The starting design was a 126-residue nanobody, modelled against a putative pterin-4-alpha-carbinolamine dehydratase from Anaerolinea thermolimosa.

Target: MPDLHLMKCVPCHGQVLPLTRDEITSLLPQVGTWNLVEERGELRLQRRVKTSGFRGAIKLANQIAEIAEQEDHHPSMLVEYGWLTITWWTHAIGGLHKNDFIMAAKTDQLIEDLR

Starting nanobody: QVQLQESGGGLVQAGGSLRLSCAASGGAGYLGEMAWFRQAPGKAREFAAGITRNGDRIDYEDSVKGRFTISRDNAKNTMYLQMNSLKPEDTAVYYCAASPIIRESRFRVGDLYDYWGKGTQVTVSS

Numbering runs sequentially along each chain, with no antibody scheme. Nobody measured binding here: every structure and outcome came from computational prediction.

CDR3 lay along a target strand, where binder I102 made backbone hydrogen bonds with target L36 and E38 and rested its side chain against N35 and V37. Binder I101 nestled among target R21, L36 and L43, with P100 also against L36. Binder R103 and D114 formed salt bridges with target E38 and R21 respectively, although R103 also sat near the like charge of R21. In CDR2, R53 hydrogen-bonded to target N35 and the backbone of G32 and W34. In CDR1, Y30 leaned on the target's helical L28 and P29.

## Step 1: I101→P

Under I101→P in CDR3, the predicted affinity moved downward. Proline kept the contacts with target L36 and L43 but lost R21, and the pose shifted. Binder Y30 slid from target L28 and P29 to R21, I24 and L36, while R53 lost its bond to N35. The short, rigid ring probably could not fill the space as isoleucine had.

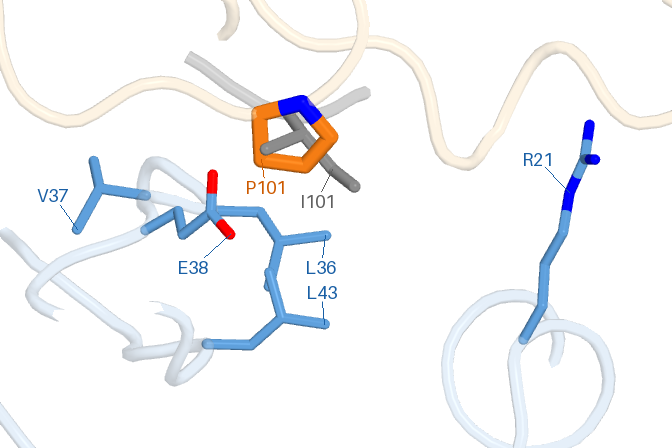
I101→P beside target R21, L36 and L43, with the old side chain gray, the new one orange and target residues blue. Here and below, any dashes link polar atoms that lie close in one sampled model; the text goes by what most predictions agree on, which may be fewer bonds.

## Step 2: G29→P and V109→I

The model suggested that G29→P with V109→I left affinity far lower than before. No reliable placement emerged for the variant. G29 in CDR1 had only grazed target G32, and V109 in CDR3 had no lasting contact, so the contacts explain little. Proline may have distorted CDR1, but the two mutations were not separated.

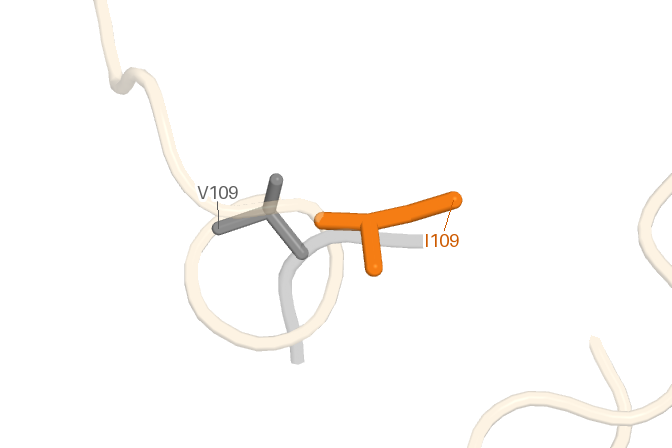
V109→I, with the variant laid onto the earlier pose and no target residue near enough to draw.

## Step 3: N54→D

Introducing N54→D in CDR2 was predicted to raise binding. Asparagine had merely brushed target N35, whereas aspartate hydrogen-bonded to it, plausibly because a carboxylate is a stronger acceptor for an amide NH. Binder I101 also picked up target E38, while P100 eased away from L36. This became the running best, and D54 was carried forward.

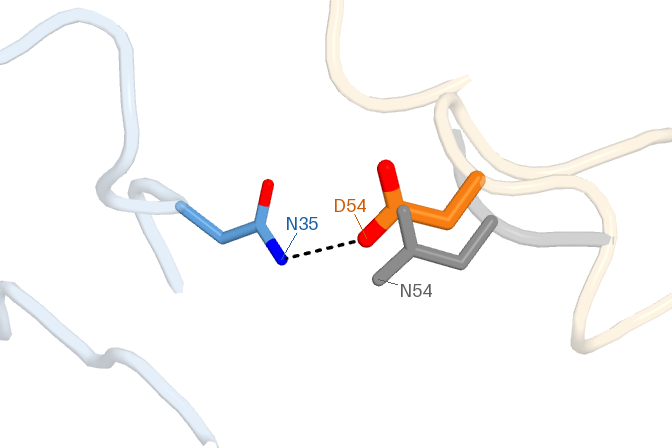
N54→D next to target N35.

## Step 4: I101→F and I102→F

The binder bearing I101→F and I102→F was predicted to stick far worse than the running best. The model could not settle on a pose, leaving nothing dependable in place of the isoleucines' contacts along the target strand. Two aromatic rings may have been too bulky for the backbones to pair, though either mutation could have been responsible.

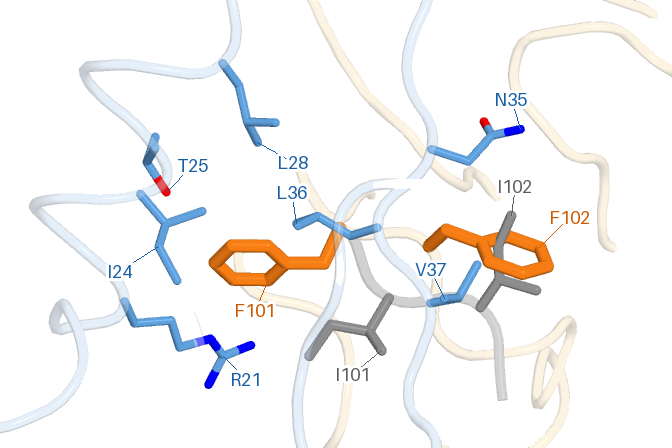
I101→F and I102→F with target R21, L28, N35, L36 and V37.

## Step 5: R53→L and R106→T

Upon R53→L and R106→T, the modelled complex formed far less readily. Leucine has no side-chain donors, so the bonds to the target's G32 and W34 backbone vanished, leaving a faint touch on N35. Binder D54 also lost its bond to N35, although P100 regained L36. In CDR3, threonine gave up R106's marginal contact with target E38. The CDR2 losses look the likelier cause, but this pair alone could not show that.

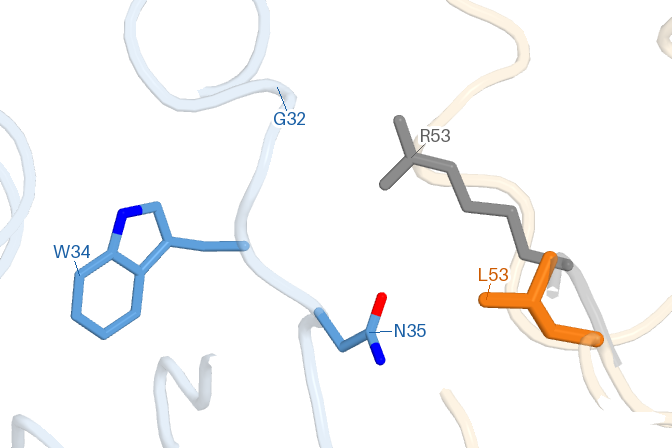
R53→L near target G32, W34 and N35.

## Step 6: E104→D and D114→S

E104→D with D114→S likely made the nanobody a much looser binder than the running best. In CDR3, shortening E104 withdrew a negative charge from near target E39, but serine at 114 gave up the salt bridge to target R21. Binder R53, D54 and I101 also lost contacts with W34, N35 and E38 respectively, while P100 regained L36. The broken salt bridge is a reasonable suspect, though it was never tested alone.

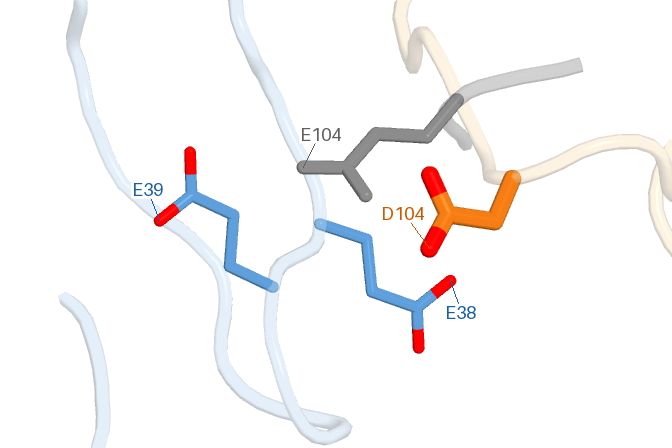
E104→D near target E38 and E39.

## Step 7: P100→N and I102→M

Under P100→N and I102→M, the computed affinity moved downward. Where proline had skimmed target L36, asparagine hydrogen-bonded to R21 and T25 and met L28. Methionine kept the backbone pairing and the V37 contact but lost N35, and binder I101 lost E38. Perhaps giving up both a rigid proline and a strand-favoring, beta-branched isoleucine cost more than the new bonds returned.

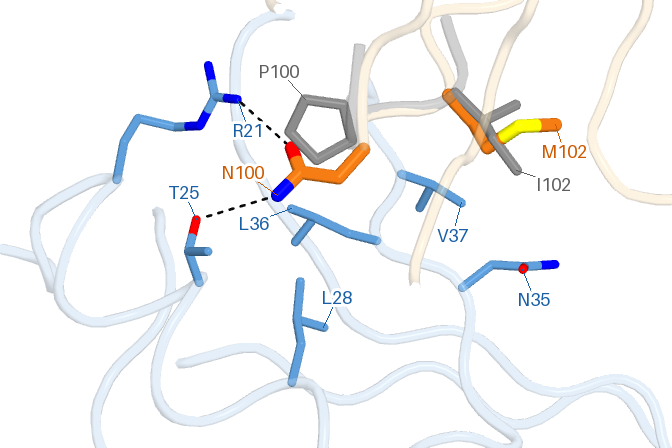
P100→N and I102→M with target R21, T25, L28, N35 and V37.

## Step 8: I102→V

The model suggested that I102→V left affinity lower than before. Valine made the same backbone bonds to target L36 and E38 and still touched N35 and V37, so the contacts do not account for the drop. Being one carbon smaller, it may simply have covered less of the strand.

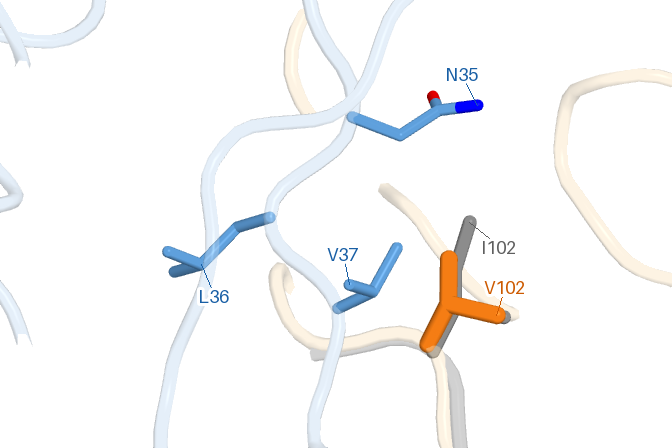
I102→V against target N35, L36 and V37.

## Step 9: D54→L

Introducing D54→L was predicted to lower binding. The hydrogen bond to target N35 gave way to a glancing contact. Neither leucine nor the original asparagine made that bond, and both fared worse than aspartate, which suggests that this spot rewards a strong acceptor.

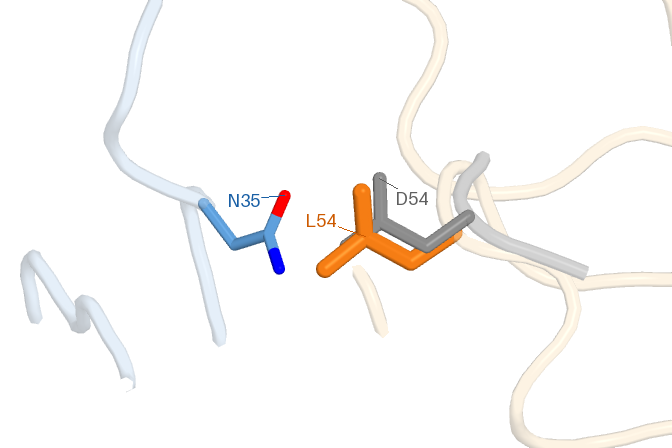
D54→L next to target N35.

## Step 10: I101→Y and I102→V

The binder bearing I101→Y and I102→V was expected to stick far worse than the running best. No trustworthy pose was found. Valine alone had been unfavorable but had kept the interface, so tyrosine probably did the additional damage. As in step 4, a ring at 101 may not have fitted among target R21, L36 and L43.

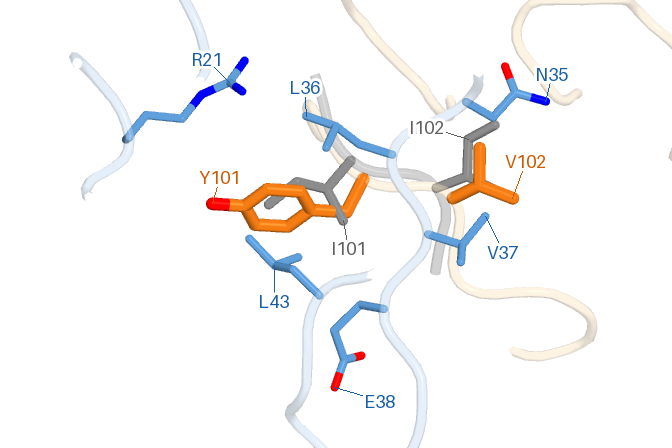
I101→Y and I102→V with target R21, L36, V37, E38 and L43.

## Step 11: R57→S and P100→V

Upon R57→S and P100→V, the modelled complex formed about as readily. Position 57 in CDR2 stayed clear of the target with either residue. Valine at 100 lightly brushed target R21 and L28 as well as L36, without engaging any of them firmly. Both positions appeared peripheral, and neither mutation was kept.

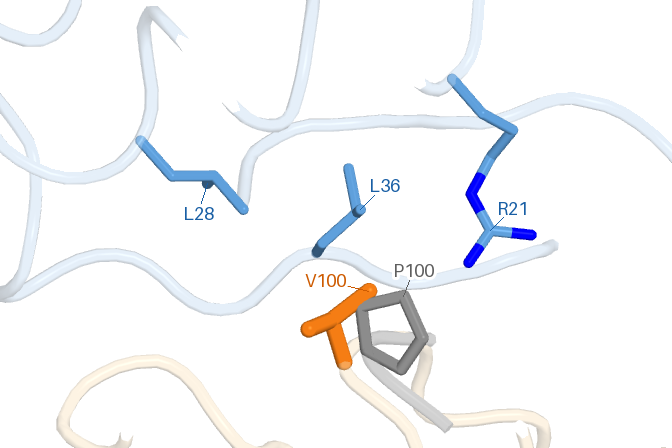
P100→V near target R21, L28 and L36.

## Step 12: A28→N and R106→L

A28→N with R106→L likely made the binder neither tighter nor looser than the running best. In CDR1, asparagine reached the backbone of target T25 with a hydrogen bond that alanine could not make, while leucine dropped R106's weak contact with E38. An exposed hydrogen bond often gains little over bonding to water, or the two effects may have cancelled. Neither mutation was carried forward.

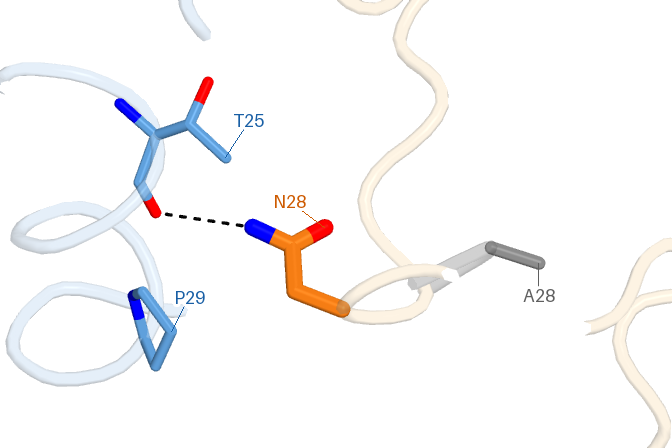
A28→N near target T25 and P29, with the old binder laid onto the new pose.

## Step 13: R53→T

Under R53→T, the predicted affinity moved sharply downward. Threonine can donate a hydrogen bond, but it was apparently too short to reach the target's G32 and W34 backbone and made no persistent contact. Binder D54 again lost its bond to N35. This single mutation showed that losing the arginine was enough for a large drop, and hinted that R53 helped hold its neighbor in place.

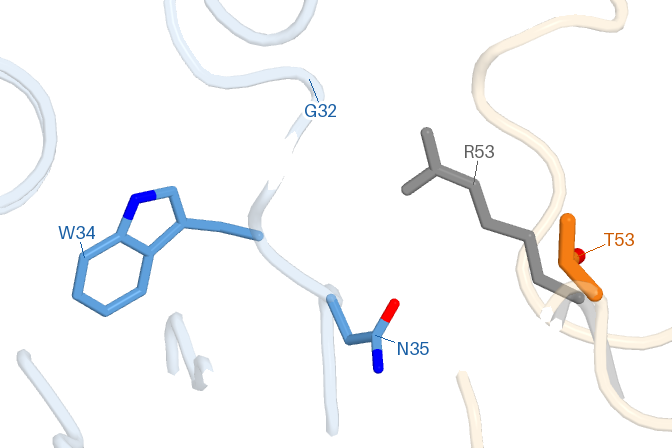
R53→T near target G32, W34 and N35.

## Step 14: G29→I and Y30→Q

The model suggested that G29→I with Y30→Q left affinity higher than before. Isoleucine lay against T25 and L28 on the target helix, which glycine had not engaged. Tyrosine had rested on target L28, P29 and G32; glutamine kept the L28 contact and hydrogen-bonded to the backbone of L28, V31 and W34. Binder A28 now met target P29.

CDR1 thus seemed to offer a nonpolar side chain to the helix and an amide, both donor and acceptor, to the backbone running into the loop. The credit belongs to the pair, and both were carried into the new running best.

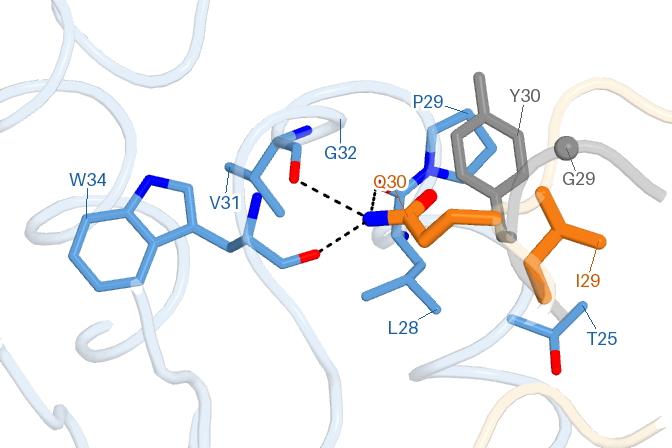
G29→I and Y30→Q with target T25, L28, P29, V31 and W34.

## Step 15: I102→V

Introducing I102→V alongside the new CDR1 was predicted to lower binding. Valine retained the backbone pairing and the contact with target V37, but this time lost N35. A new salt bridge between binder R106 and target E38 did not compensate. The same result on two backgrounds supported the idea that isoleucine's extra carbon was useful.

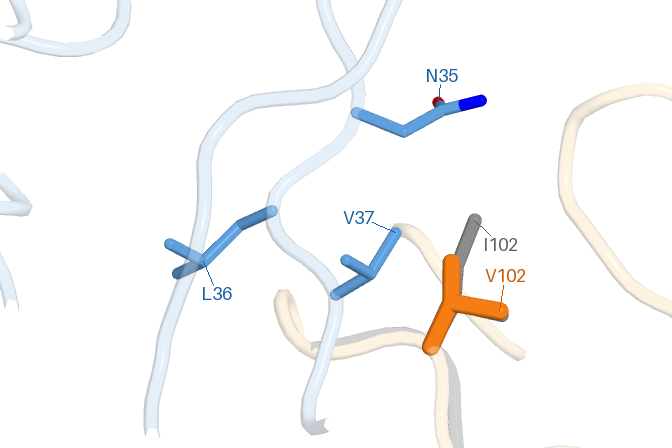
I102→V beside target N35, L36 and V37.

## Step 16: R53→K

The binder bearing R53→K was predicted to stick far worse than the running best. Lysine kept the charge and the bonds to target G32 and N35, but missed the W34 backbone. CDR1 loosened too: I29 left the target helix, and Q30 lost its hydrogen bond to L28. With leucine, threonine and lysine variants all far behind, the site seemed to need both arginine's reach and its broad, multi-donor guanidinium group.

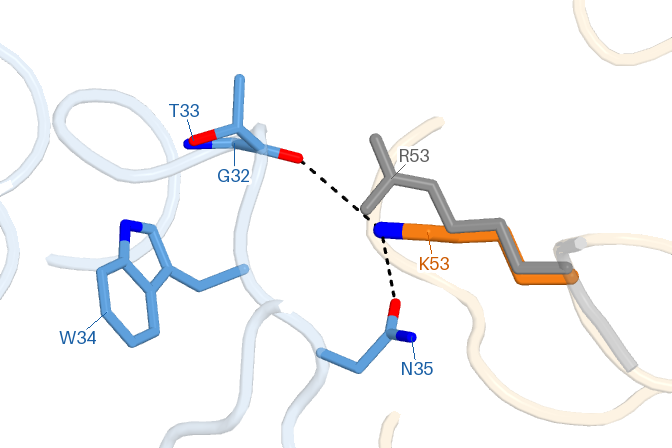
R53→K near target G32, T33, W34 and N35.

## What this target wants

The best design overall came from step 14 and carried G29→I, Y30→Q and N54→D. It was predicted to bind far better than the start, with a confidently modelled interface.

Final nanobody: QVQLQESGGGLVQAGGSLRLSCAASGGAIQLGEMAWFRQAPGKAREFAAGITRDGDRIDYEDSVKGRFTISRDNAKNTMYLQMNSLKPEDTAVYYCAASPIIRESRFRVGDLYDYWGKGTQVTVSS

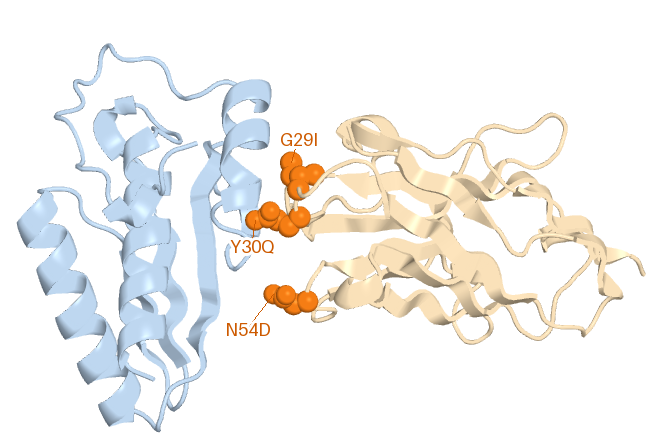
The whole final complex, with the target pale blue, the binder pale orange and the side chains changed from the start as orange spheres.

The predictions favor a CDR3 that pairs with the target's L36 to E38 strand, with isoleucine at both 101 and 102. In CDR2, they favor arginine at 53 to bond with the G32 and W34 backbone, and aspartate at 54 to accept a bond from N35. In CDR1, they favor nonpolar I29 against the helix together with polar Q30 facing the target backbone. The salt bridges from binder D114 to target R21 and from R103 to E38 look worth keeping, although D114 was only changed in a pair and R103 never was changed.

The models argue against proline or aromatic rings at 101, shrinking 102, leucine at 54, and replacing R53, even with lysine. Binder positions 28, 57, 100 and 106 looked more tolerant in paired mutations, but extra hydrogen bonds from 28 or 100 brought no predicted gain in the combinations tried.